The target was a post-transcriptional regulator from Bacillota. Its site was largely helical, with aliphatic and aromatic side chains lying among charged ones, and the binder was a nanobody of 115 residues.

Target sequence: MTKEEIWEMTLPRYLRNDIEAYVKGVEENSSLLDCLWGEVYGSINSALYSYVISDEQARFLRKKYLGINLEDDEHVD

Starting nanobody: QLQLVESGGGLVQAGGSMRLSCAASRNVNKNFVGWHRQAPGKQRELVAKIIAVFPNYADSVKGRFTISRDNTKNTVYLQMNSLKVEDTAVYYCAARRPMREKEYWGQGTQVTVSS

Residues are numbered sequentially along each chain, not by an antibody scheme. At the outset, the nanobody's CDR2 lay against target V23, V26, N29 and Y65, CDR3 met D34 and W37, and CDR1 reached L33, W37, I68 and E74. Each design was made from, and compared with, the best one so far, called the parent. All structures and changes in binding were computed, and none was checked by experiment.

## Design 1: N29→L and F54→E

Binder N29 in CDR1 had only grazed target L66 and G67, whereas F54 in CDR2 rested on V23, V26 and Y65. Together, N29→L and F54→E weakened predicted binding. No reliable pose emerged. A carboxylate probably suited that nonpolar patch poorly, although the effects of the two swaps could not be separated.

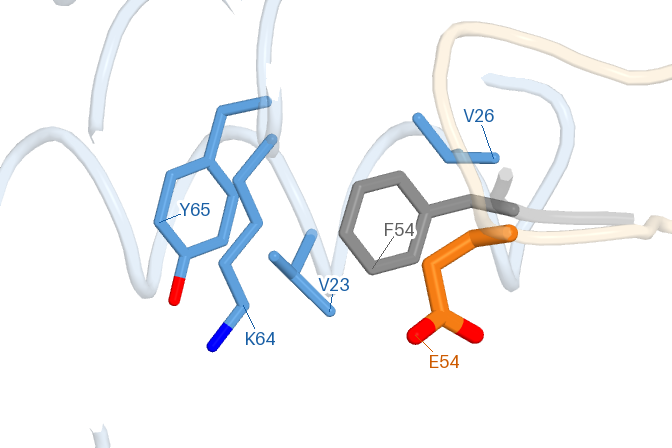
F54→E laid onto the parent's pose beside target V23, V26, K64 and Y65, with the old side chain gray, the new one orange and target residues blue. These views use one predicted model apiece and draw its polar contacts as dashes; the text follows the consensus of the predictions, so the two can differ.

## Design 2: P98→L

P98→L replaced a CDR3 proline that lay against target W37. The computed verdict was an impaired binder. The leucine could not be placed with confidence. Proline may have served both by fitting against the indole and by restraining the loop.

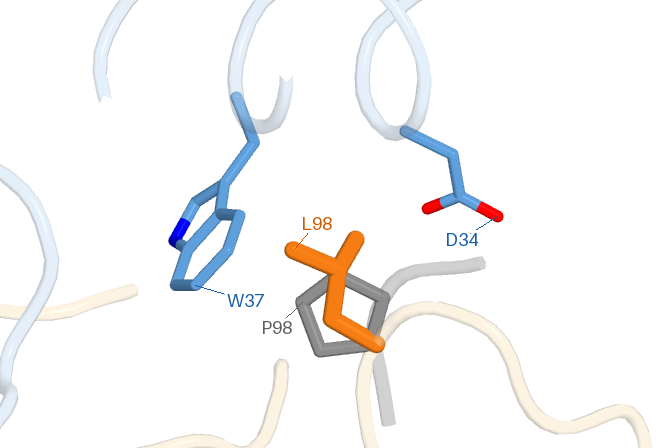
P98→L with target D34 and W37.

## Design 3: I51→F and M99→G

Binder I51 touched target V26, while M99 leaned on target D34 and hydrogen-bonded to it through the main chain. With I51→F and M99→G, the nanobody ended up binding worse in the prediction. Its pose was uncertain. Crowding by the new ring, loss of the methionine's packing or a looser CDR3 could each have contributed.

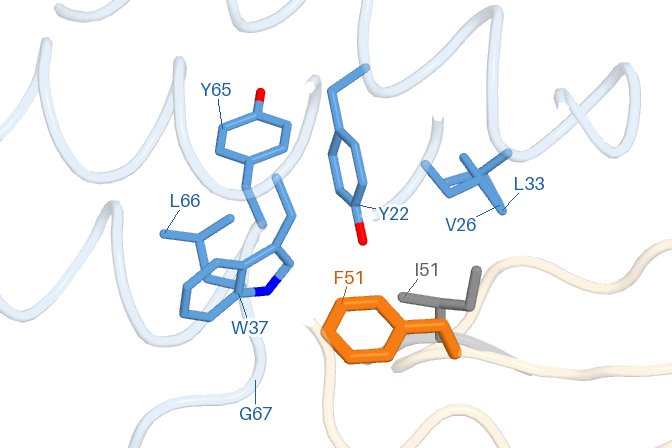
I51→F among target residues including Y22, V26, L33, W37 and Y65.

## Design 4: F54→W

F54→W enlarged the binder ring that sat on target V23, V26 and Y65. Predicted affinity went down. There was no dependable pose to inspect, but since tryptophan is also aromatic and largely nonpolar, its size or shape was the likely difficulty.

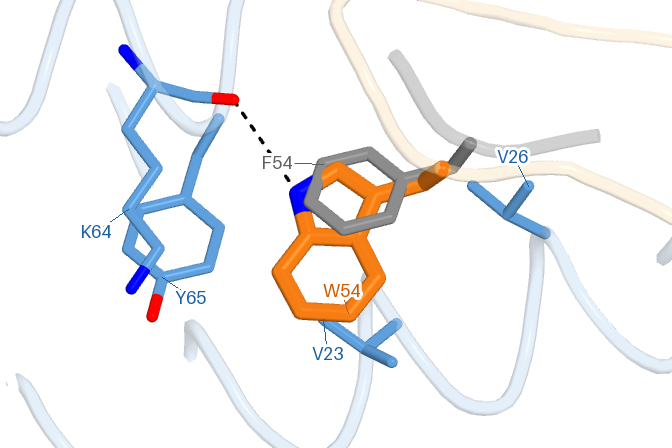
F54→W with target V23, V26, K64 and Y65.

## Design 5: M99→F

Binder M99 met target D34 through both packing and a backbone hydrogen bond. M99→F improved predicted binding, and this design became the parent.

The phenylalanine kept both interactions and also reached target G38. Glycine leaves an exposed stretch on a helix, which a flat ring plausibly covered better than a flexible methionine. Elsewhere, binder F54 gained contact with target Y22, and binder K30 lost its salt bridge to E74.

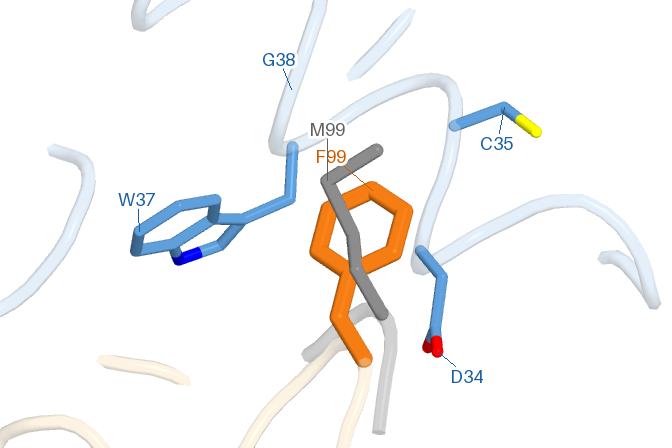
M99→F with target D34, C35, W37 and G38.

## Design 6: N56→L

N56→L removed a CDR2 amide that hydrogen-bonded to the backbone of target V26 and E27 and lay against target N29. The prediction was a poorer binder. Leucine still touched N29 but made neither bond, and a new hydrogen bond from binder N27 to target D72 did not make up the difference. Nonpolar bulk seemed ill suited to this polar stretch of backbone.

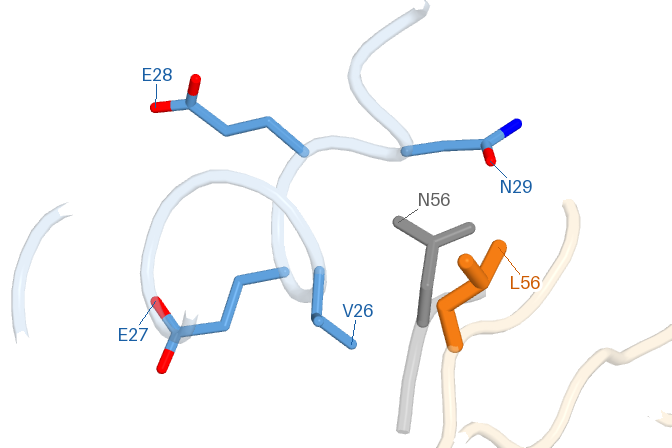
N56→L with target V26, E27, E28 and N29.

## Design 7: N56→G

N56→G took away the same side chain altogether, along with its bonds to target V26 and E27. In the model, the nanobody ended up binding better, and the swap was carried forward.

Glycine itself scarcely met the target, but other binder residues did: framework L46 settled against target N29, K49 reached L33, and the Y57 backbone hydrogen-bonded to target N29. Binder F54 lost its contact with Y22. Removing the side chain probably let the surrounding surface seat more closely, which leucine had not allowed.

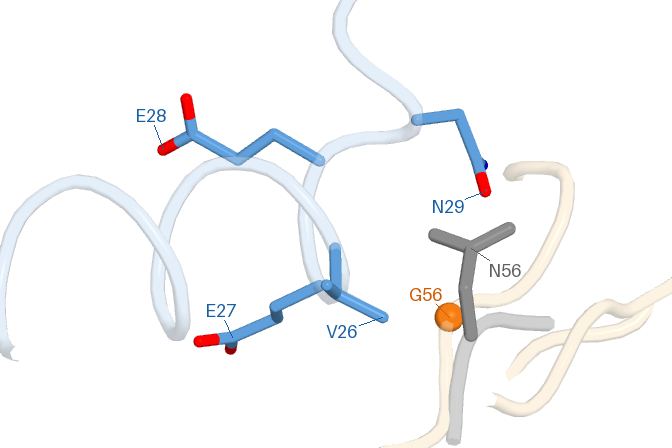
N56→G with target V26, E27, E28 and N29.

## Design 8: I51→W

I51→W put an indole in place of the binder isoleucine that touched target V26. Computed affinity fell sharply. No trustworthy pose was obtained. The simplest inference was a lack of room, consistent with the earlier design that carried phenylalanine here.

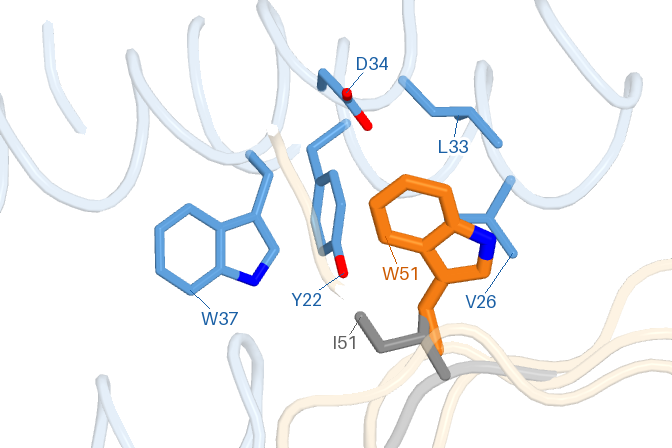
I51→W with target Y22, V26, L33, D34 and W37.

## Design 9: F54→L

In the parent, binder F54 covered target V23, V26 and Y65. F54→L strengthened modelled binding and was kept.

Leucine held those contacts and added target Y22. Next door, binder V53 now lay against target K64, and their backbones formed a hydrogen bond. The smaller, branched side chain apparently satisfied the nonpolar patch while letting the main chain of CDR2 approach.

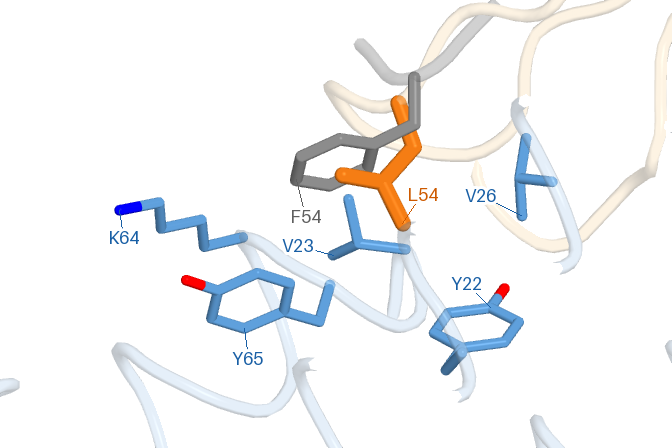
F54→L with target Y22, V23, V26, K64 and Y65.

## Design 10: K30→I

K30→I replaced a CDR1 lysine that touched target I68 and, in this parent, formed a salt bridge with D73. The computed verdict was an equivalent binder, so the lysine stayed. Isoleucine lay against target G67 and I68. Either the added packing offset the lost ion pair, or that pair had been worth little, as is common near solvent.

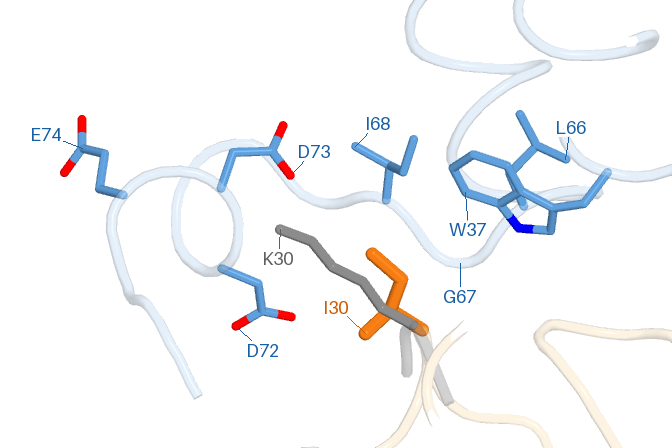
K30→I with nearby target residues including G67, I68, D73 and E74.

## Design 11: V53→T and P55→T

Binder V53 rested on target K64 and shared a backbone hydrogen bond with it, while P55 only brushed V26 and E27. With V53→T and P55→T, the nanobody was predicted to bind better, and both swaps entered the parent.

T53 preserved the valine's interactions and added a hydrogen bond to the K64 backbone. Threonine has nearly the shape of valine, so it can offer a hydroxyl with little disturbance. T55 remained at the margin. The new bond was an attractive explanation, but releasing the proline's constraint might also have helped, and neither swap was tried alone.

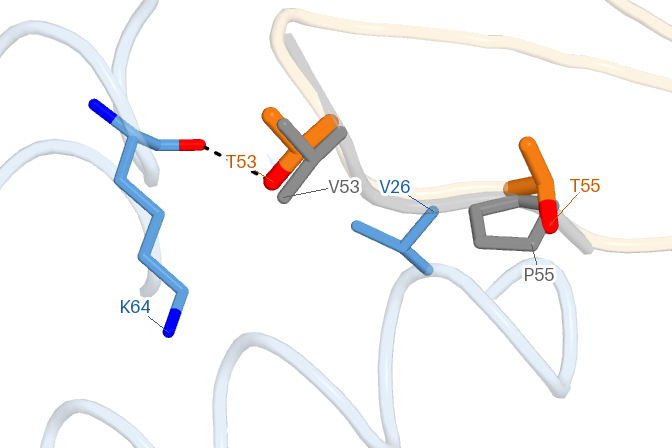
V53→T and P55→T with target V26 and K64.

## Design 12: F99→P

F99→P changed the binder residue that now spanned target D34, W37 and G38 and bonded to D34 through its backbone. Expected affinity dropped.

Proline still touched D34 and W37, but the hydrogen bond and the G38 contact were gone. Its lack of a backbone NH and its shorter reach probably accounted for the decline. New contacts from binder N29 and K30 to target G67 did not compensate.

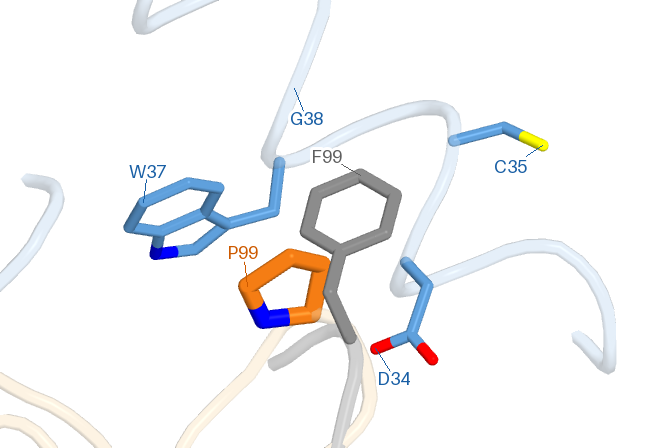
F99→P with target D34, C35, W37 and G38.

## Design 13: K49→R and I51→D

Binder K49 lay along target V26, N29 and L33 and hydrogen-bonded to that asparagine, while I51 touched V26. K49→R with I51→D greatly weakened predicted binding.

Arginine kept the bond to target N29 and added others to the backbone of V26 and E27, but left L33. Aspartate gave up V26 to touch and hydrogen-bond with Y22. Stripping water from a charge in nonpolar surroundings may have cost more than the new bonds returned, though the arginine could have shared the blame.

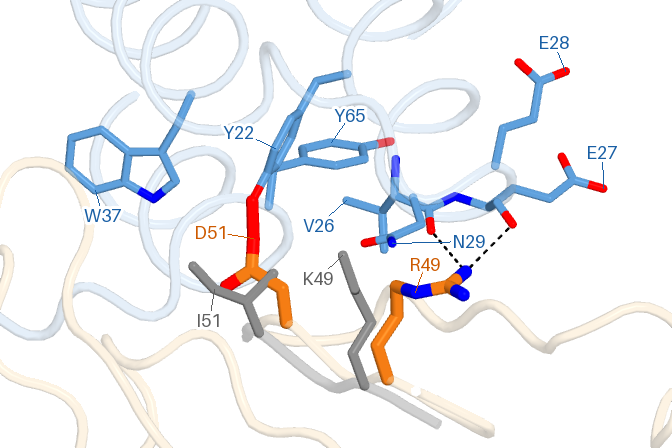
K49→R and I51→D with target residues including Y22, V26, E27 and N29.

## Design 14: N27→K and F99→Y

N27→K altered a CDR1 residue that hardly reached target D72, and F99→Y added a hydroxyl to the ring over D34, W37 and G38. The prediction was a comparable binder, and neither swap was retained.

Lysine lay against D72 without a salt bridge. Tyrosine kept the phenylalanine's contacts and added a hydrogen bond to the D34 backbone, while binder N29 exchanged packing on target G67 for a hydrogen bond. These polar contacts may have done little more than replace ones with water.

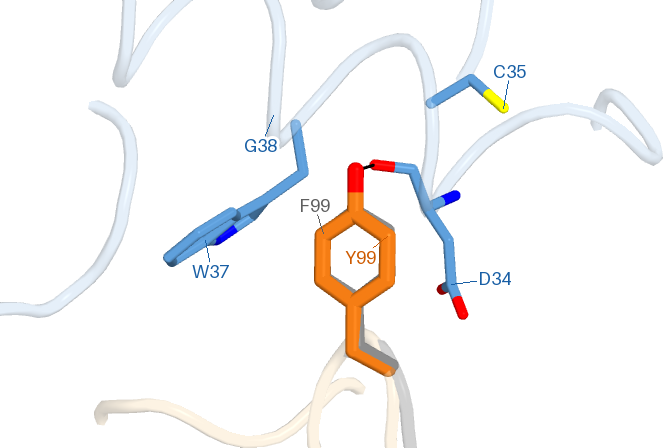
F99→Y with target D34, C35, W37 and G38.

## Design 15: L54→F

L54→F restored the original binder residue where leucine touched target Y22, V23, V26 and Y65. The nanobody ended up binding far worse in the model.

The ring missed Y22, binder A52 came away from target Y65 and L66, and T53 lost its backbone-to-backbone bond with K64. Gains between binder F32 and target W37, and binder Y57 and target N29, were not enough. This supported the inference that bulk at position 54 held its neighbors off the target.

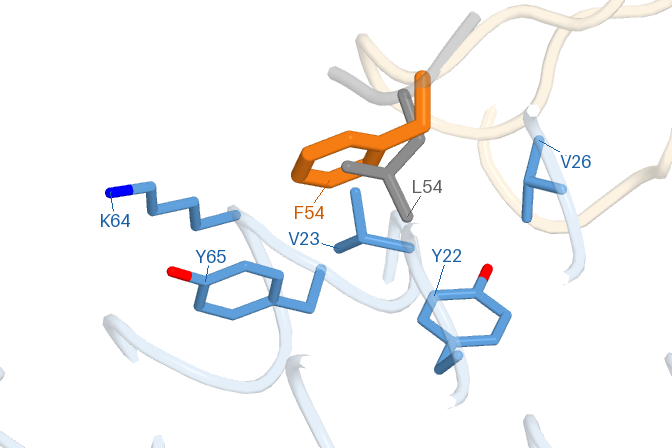
L54→F with target Y22, V23, V26, K64 and Y65.

## Design 16: N29→S

N29→S shortened the binder side chain resting on target G67. Predicted affinity stayed flat, and the parent was unchanged. Serine kept that contact and hydrogen-bonded to the G67 backbone and to target N69, while binder F99 lost touch with W37. The gains and the loss may have cancelled, or all may have been small.

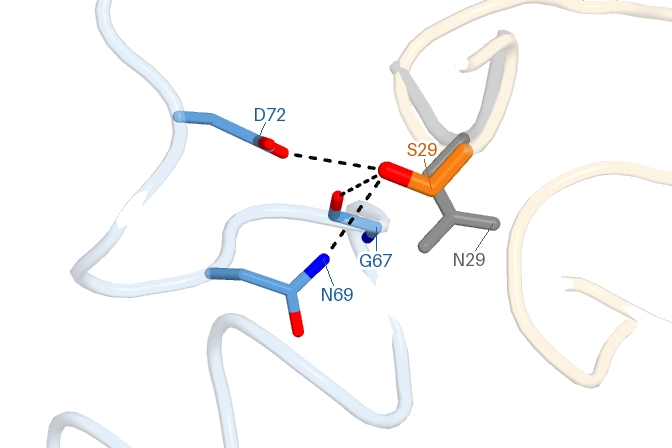
Binder N29→S with target G67, N69 and D72.

## Design 17: F99→Y

Binder F99 lay across target D34, W37 and G38, with its backbone bonded to D34. On its own, F99→Y had no appreciable effect on computed binding and was not adopted. Tyrosine again preserved these interactions and added a bond to the D34 backbone, suggesting that the shared ring mattered more than the hydroxyl.

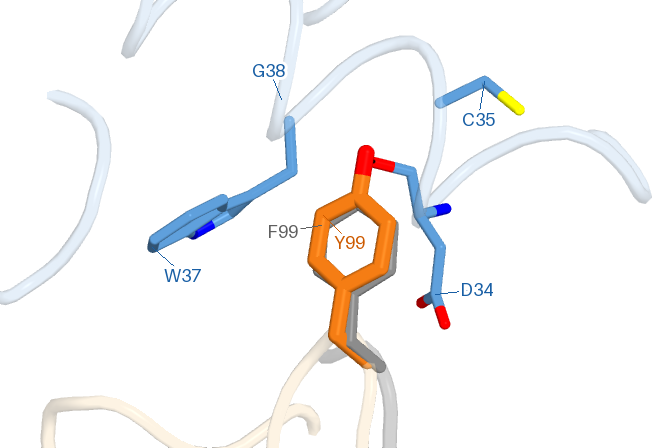
The single swap F99→Y with target D34, C35, W37 and G38.

## The resulting interface

Design 11 was the best overall, carrying V53→T, F54→L, P55→T, N56→G and M99→F. It was predicted to bind far better than the starting nanobody, and its interface was modelled with confidence.

Final nanobody: QLQLVESGGGLVQAGGSMRLSCAASRNVNKNFVGWHRQAPGKQRELVAKIIATLTGYADSVKGRFTISRDNTKNTVYLQMNSLKVEDTAVYYCAARRPFREKEYWGQGTQVTVSS

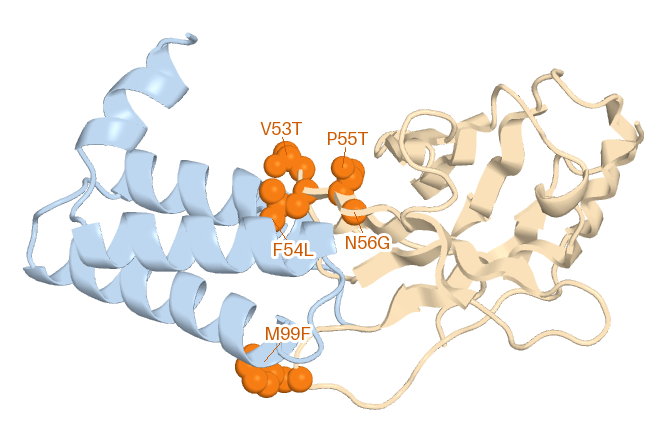
The whole final complex, with the target pale blue, the binder pale orange and the side chains that differ from the start as orange spheres.

The predictions favored a compact CDR2 against the target's nonpolar patch of Y22, V23, V26 and Y65. That meant leucine at binder position 54, isoleucine retained at 51, and glycine at 56, where having no side chain apparently let nearby residues engage target N29 and L33. Threonines at 53 and 55 were favored as a pair, with T53 bonding to the backbone of target K64. In CDR3, the preference was for proline at 98 against target W37, and at 99 for an aromatic ring over G38 with a backbone NH available to D34.

Binder F32, L46, K49, A52 and R96 completed the main interface, the last through a salt bridge to target D34, but none was varied alone. Swaps at CDR1 positions 27, 29 and 30 brought no predicted gain, and extra hydrogen bonds were not by themselves a sign of improvement. The predictions argued against aromatic bulk at 51 or 54, leucine at 56 or 98, and proline at 99. They also disfavored acidic residues at 51 or 54 and glycine at 99, although that evidence came only from paired swaps.